Nanobody substitutions against Rhodospirillales DinB

The nanobody covered a largely helical surface of the damage-inducible protein DinB from Rhodospirillales, where glutamates and arginines lay among threonines and a tyrosine. The structures described here are computer models, and every binding outcome is a prediction drawn from them.

Target sequence: MADLPYFRRLARYNRWANRRLYSACAELSPADWAAPRAGFFPSLQKTLNHILVGDRVWLSRFEQVELVHRRLDELPYPEFSALRPAREAEDERIVTYTETLDPDRLDSDLRYRNMAGEAQLTPLRWAIAHFFNHQAHHRGQAHAMLSGTRLTPPSLDMIMFLREELPAA

Starting binder: EVQLVESGGGLVQPGGSLRLSCAASGGTSGIVYMGWFRQAPGKEREFVAAINLNNGYTAYADSVKGRFTISADNSKNTAYLQMNSLKPEDTAVYYCAKFGATSGNDWGQGTLVTVSS

Modelled complex:
Amino acid sequence: MADLPYFRRLARYNRWANRRLYSACAELSPADWAAPRAGFFPSLQKTLNHILVGDRVWLSRFEQVELVHRRLDELPYPEFSALRPAREAEDERIVTYTETLDPDRLDSDLRYRNMAGEAQLTPLRWAIAHFFNHQAHHRGQAHAMLSGTRLTPPSLDMIMFLREELPAA
Amino acid sequence: EVQLVESGGGLVQPGGSLRLSCAASGGTSGIVYMGWFRQAPGKEREFVAAINLNNGYTAYADSVKGRFTISADNSKNTAYLQMNSLKPEDTAVYYCAKFGATSGNDWGQGTLVTVSS
């Protein structure tokens, strides 16, 4: 099975899902954006920042460039107006990564250091799978937090994205 | 901090060719890709082509595959987009970008490409 076309589709799905989630979040007051809420992270603000930080950390490992964040719990963009363009840029970076990835690399190991500084060796294919799974996991937490606001959470079901992307049978 | 200067846009007949250039200067640390995006009036900006500066691999939007070719000269910090067999639907403002590990994309000011009889 050719996993690279699958990862390319997941990159486009991630962009589509983030556009929908962030469009909904753009309707929130600053108070709702930062409000304490039940969840693994205590607010929409912190949850969405964590997804971006996690994406940047993993993508920097994949690209073999220096990490720009020191902790996974950093809050680089307290304001939504600054976070949204950074998310959009990262989504395009993710798409470009999967489009320019050498297919033969998928059978190789990724060498990196974890946040504790420990050397790791992980099959690249599974590190990329984890990367997309992590996005979906935390995006679901943010989506659930929208149920505590006045907004109706938008559908983020991948099947809706696929119906838009796949040709009619 | 990165300065991007596009050149090579203009008016061309259907079936014609143009070559876009993008020269980069300033801070280049953490940059992995150079590429082009385009935006037609009333549409969202869309990916066109990119080159991975570390491995030389290229990516193209399906709509331009076989017609456009991206290349880079790392010694000159310059990327090139050769656009052949141009169609009216290629009409757009073409933006050069450099992106990678740093926050946000660095965008050029854009260069207009018009494909029209």

Numbering is sequential along each chain, not by an antibody scheme. Each variant was made from, and compared with, the incumbent, the best design up to that point.

Tyr33→Asn + Gly104→Asp changed CDR1 and CDR3. Tyr33 had hydrogen-bonded to the target's Glu63 and lain against Thr96 and Tyr97, while Gly104 only grazed the target's Ala89. The variant scored far below the starting design and gave no reliable pose. Losing the ring or adding acid near a glutamate-rich helix could each have been responsible.

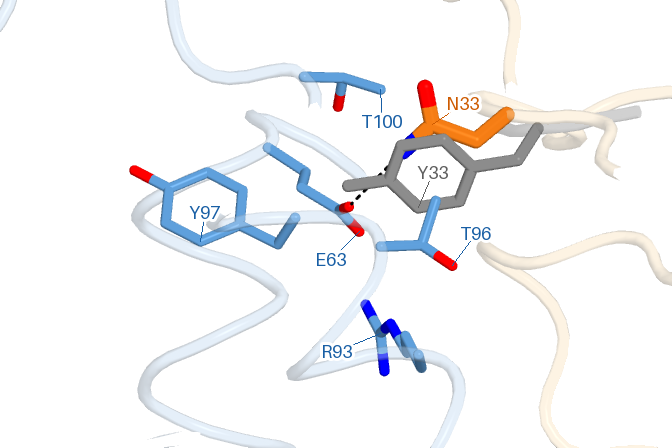
Tyr33→Asn near target Glu63, Thr96 and Tyr97, with the old side chain gray, the new one orange and target residues blue. The close-ups each come from a single predicted structure, whose polar contacts are dashed; the discussion ignores those that don't recur across predictions.

Val32→Ala + Ala59→Ser altered a CDR1 residue resting on the target's Glu63 and a CDR2 residue resting on its Glu99. The pair made a much poorer predicted binder. No dependable complex emerged, leaving the two effects unresolved.

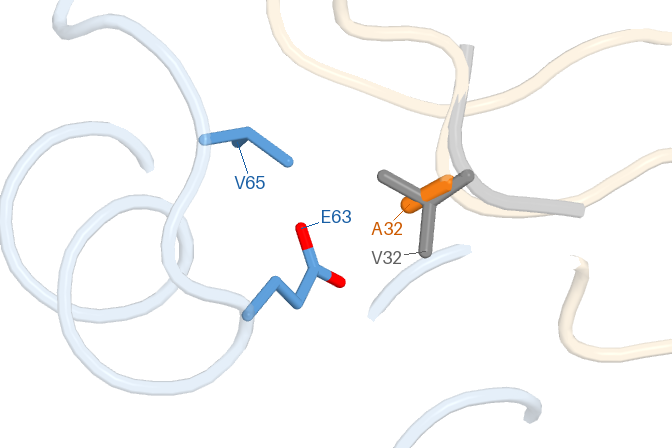
Val32→Ala beside target Glu63 and Val65.

Gly100→Pro replaced a CDR3 glycine whose backbone hydrogen-bonded to the target's Arg93. The modelled interface improved, and this variant became the incumbent. Proline packed against Arg93 instead, while binder Tyr57 lost its hydrogen bond to target Asp102 and binder Phe99 left target Thr96. The contacts alone hardly explained the gain; proline may have stiffened the loop in a useful shape.

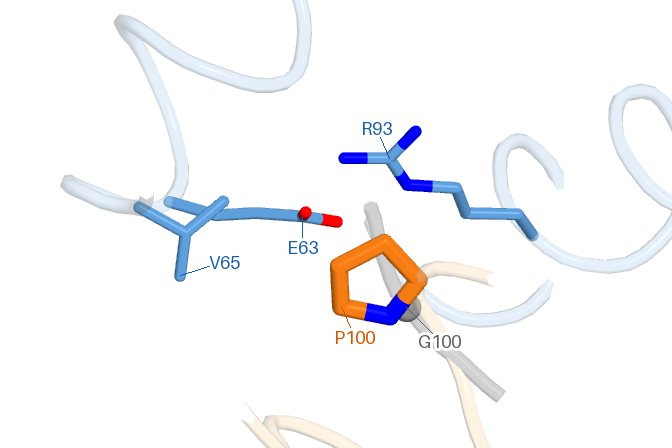
Gly100→Pro with target Glu63, Val65 and Arg93.

Ala59→Lys lengthened the CDR2 side chain lying against the target's Glu99. The variant was predicted to bind far worse, with no trustworthy pose. Although the charges were complementary, there may have been too little room for lysine.

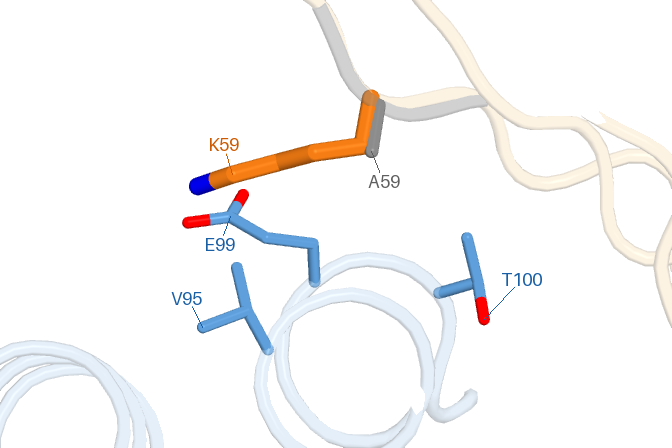
Ala59→Lys laid onto the earlier design's pose, near target Val95, Glu99 and Thr100.

Tyr57→Arg exchanged a CDR2 ring that leaned on the target's Thr100 and Asp102. It scored above the incumbent and was carried forward with Pro100. Arginine kept both contacts and added a salt bridge to Asp102, probably because its long stem could pack while its charged tip reached the carboxylate.

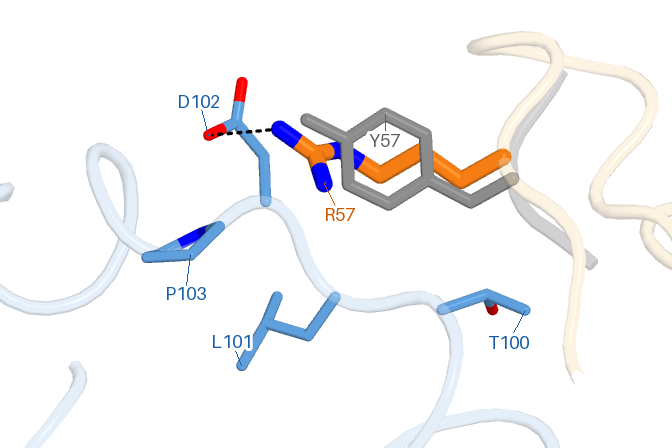
Tyr57→Arg beside target Thr100 and Asp102.

Ala50→Asp placed an acid where a CDR2 methyl group met the target's Thr96. The modelled interface deteriorated sharply, and no convincing pose was found. Burying a carboxylate at a snug contact was probably costly.

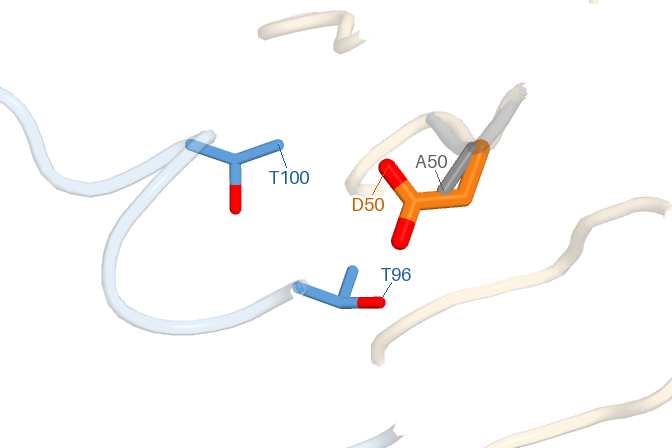
Ala50→Asp laid onto the earlier design's pose, near target Thr96 and Thr100.

Arg57→His + Thr58→Ile replaced the binder's salt-bridging arginine and its neighbour, which just brushed the target's Glu99 and Thr100. The result was a far poorer predicted binder. His57 touched Asp102 without a salt bridge, Ile58 held no lasting contact, and binder Asn52 and Asn55 lost their hydrogen bonds to target Thr100. New framework packing evidently did not compensate. Losing arginine was a plausible cause, though isoleucine may have contributed.

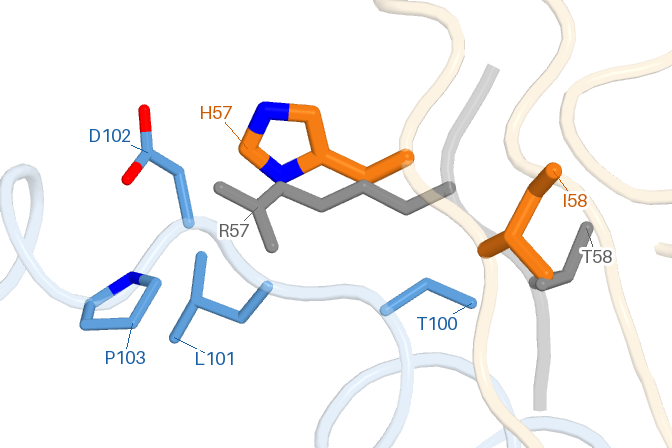
Arg57→His + Thr58→Ile near target Thr100 and Asp102.

Gly104→Lys added a long, charged side chain where CDR3 skimmed the target's Pro85. This variant scored below the incumbent. Lysine found no stable partner, so it presumably offered nothing in return for the glycine's backbone freedom.

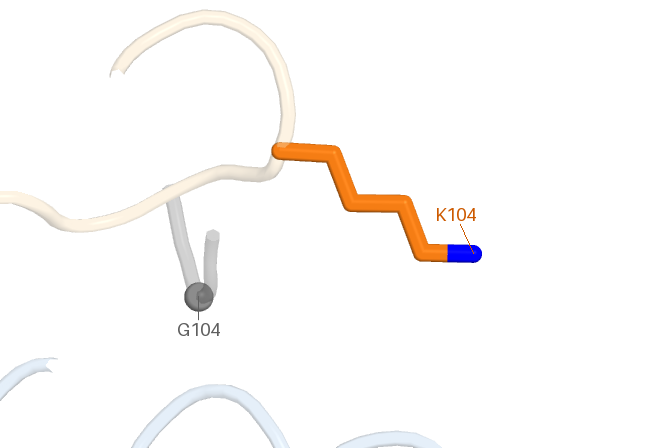
Gly104→Lys with the old binder laid onto the new pose and no target residue close enough to draw.

Arg57→Val shortened the CDR2 residue spanning the target's Thr100 and Asp102. Predicted binding was much worse. Valine still touched Thr100 but not Asp102, and the hydrogen bonds from binder Asn52 and Asn55 disappeared again. Since both tyrosine and arginine had covered the two target residues, reach seemed to matter as well as charge.

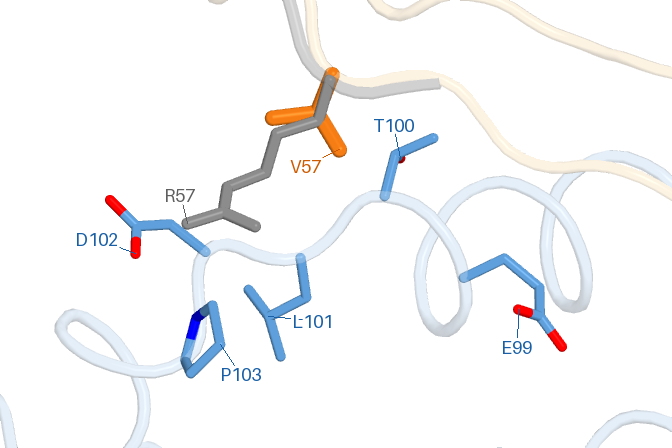
Arg57→Val near target Glu99, Thr100 and Asp102.

Asn55→Gly removed a CDR2 side chain at a position that hydrogen-bonded to the backbone of the target's Thr100. The variant fell far below the incumbent. Glycine made no consistent contact, and binder Asn52 also lost hold of Thr100, although binder Ala59 now touched it. The two asparagines may have steadied the loop together.

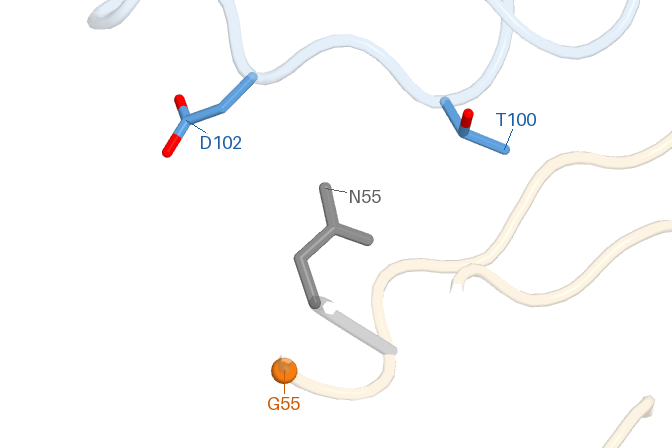
Asn55→Gly beside target Thr100 and Asp102.

Ala50→Glu put a longer acid at the binder's contact with target Thr96. It too was predicted to bind far worse and yielded no credible pose. Both acids added bulk and charge near the target's Glu92 and Glu99, so crowding and repulsion were equally plausible explanations.

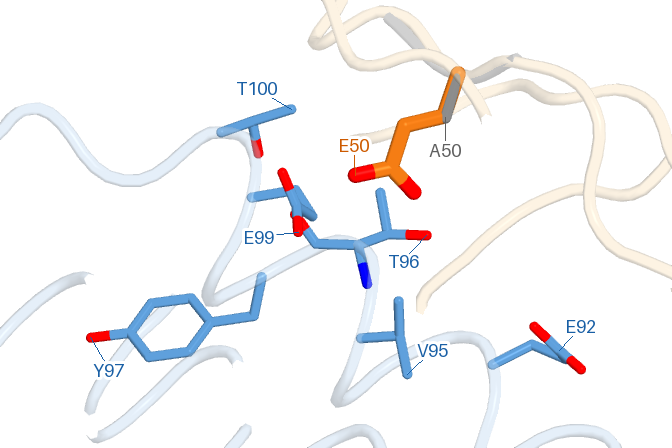
Ala50→Glu laid onto the earlier design's pose, near target Glu92, Thr96 and Glu99.

Asn52→Leu swapped a CDR2 amide, hydrogen-bonded to and nestled against the target's Thr100, for a hydrocarbon of similar size. The modelled interface deteriorated greatly. Leucine scarcely reached Thr100 and the pose moved, costing the binder its Asn55 hydrogen bond and CDR1 packing on target Glu63 and Tyr97. The amide had apparently helped position the binder.

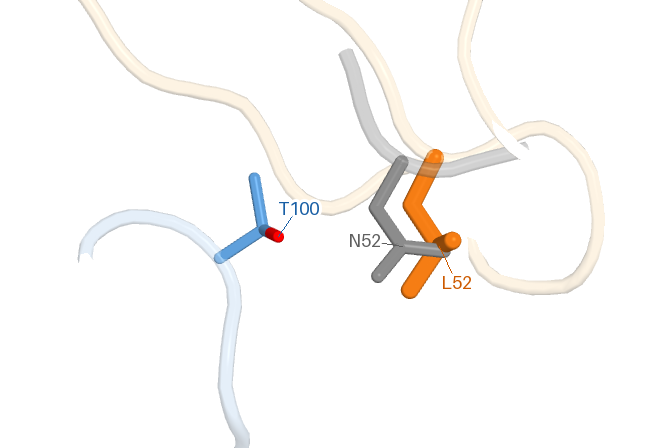
Asn52→Leu next to target Thr100.

Thr102→Leu + Gly104→Leu changed CDR3, where Thr102 had no persistent contact and Gly104 lightly touched the target's Pro85. The variant was a better predicted binder and became the incumbent, retaining Pro100 and Arg57. Leu102 packed on target Val68 and hydrogen-bonded through its backbone to target Arg56 and Tyr77. Leu104 lay against target Pro85 and Glu88, with a backbone-to-backbone hydrogen bond to Pro85. Binder Val32 and Asn52 lost their contacts, but the wider CDR3 footprint probably outweighed this. Neither leucine was tested alone.

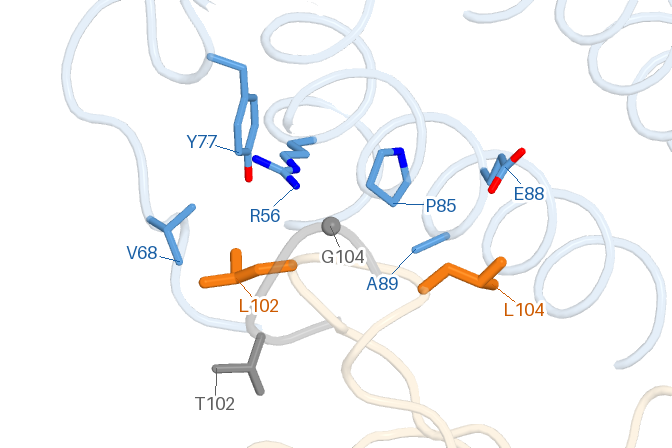
Thr102→Leu + Gly104→Leu with the old binder laid onto the new pose, near target Arg56, Val68, Tyr77, Pro85 and Glu88.

Ser103→Asp + Leu104→Ile altered a CDR3 serine that grazed the target's Pro85, Ala86 and Ala89, and the leucine on Pro85 and Glu88. It scored far below the incumbent. Yet Ile104 kept leucine's contacts, and Asp103 packed on Pro85 and Ala86. Elsewhere, binder Tyr33 left target Thr100, and binder Arg45 lost a salt bridge to target Glu92. The local contacts did not explain the drop; a partly buried acid or isoleucine's branching might have.

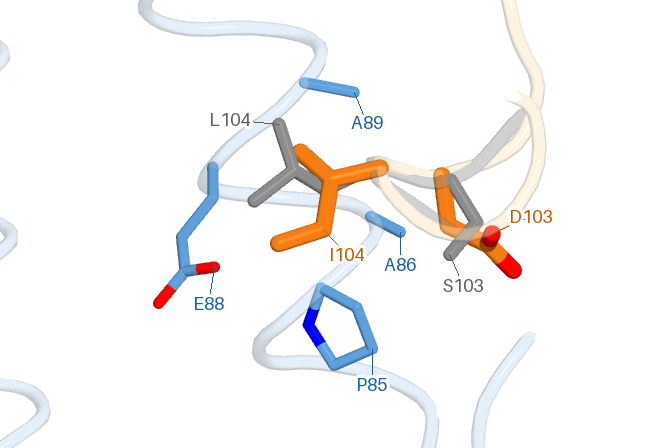
Ser103→Asp + Leu104→Ile near target Pro85, Ala86, Glu88 and Ala89.

Phe99→Leu removed a CDR3 ring lying across the target's Glu92, Arg93 and Thr96. The modelled interface deteriorated severely. Leucine reached only Arg93, suggesting that a broad, flat side chain was needed to span the helix face.

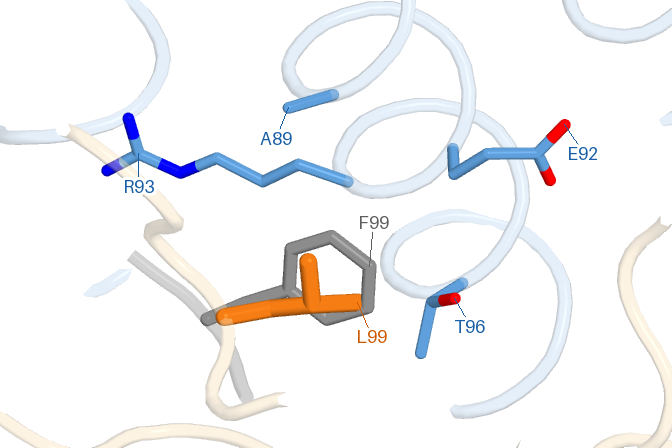
Phe99→Leu near target Glu92, Arg93 and Thr96.

The best design overall carried Tyr57→Arg + Gly100→Pro + Thr102→Leu + Gly104→Leu. It was predicted to bind far better than the starting design, and its interface was modelled with confidence.

Final binder: EVQLVESGGGLVQPGGSLRLSCAASGGTSGIVYMGWFRQAPGKEREFVAAINLNNGRTAYADSVKGRFTISADNSKNTAYLQMNSLKPEDTAVYYCAKFPALSLNDWGQGTLVTVSS

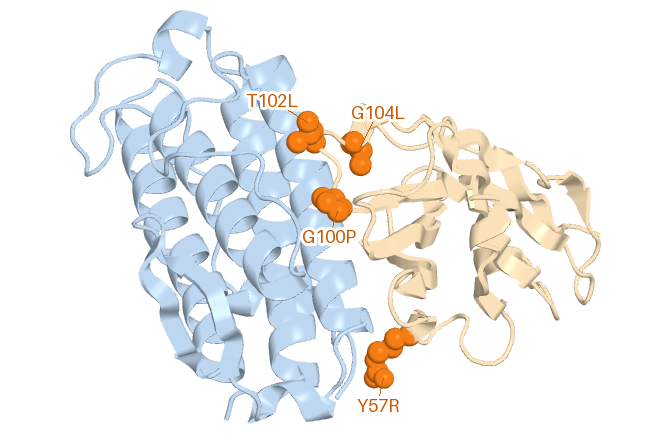
The final complex, target pale blue and binder pale orange, with side chains that differ from the start as orange spheres.

The predictions favored aromatic cover for the target's central helix, with binder Phe99 across Glu92, Arg93 and Thr96, and binder Tyr33 on Thr96, Tyr97 and Thr100 while hydrogen-bonding to Glu63. In the framework, Phe37, Arg45 and Trp107 met target Glu92, Phe47 covered target Val95 and Glu99, and Glu44 paired with target Arg19. CDR3 did best with proline at 100 and leucines at 102 and 104 together, reaching target Val68 and Pro85.

In CDR2, the predictions favored arginine at 57, which in the final model packed on target Asp102 and hydrogen-bonded to the Thr100 backbone, though the earlier salt bridge was no longer evident. They also favored alanines at 50 and 59 and asparagines at 52 and 55, although those asparagines were not among the final contacts. They argued against acids at binder position 50, lysine at 59 or 104, and shorter side chains at 57 or 99.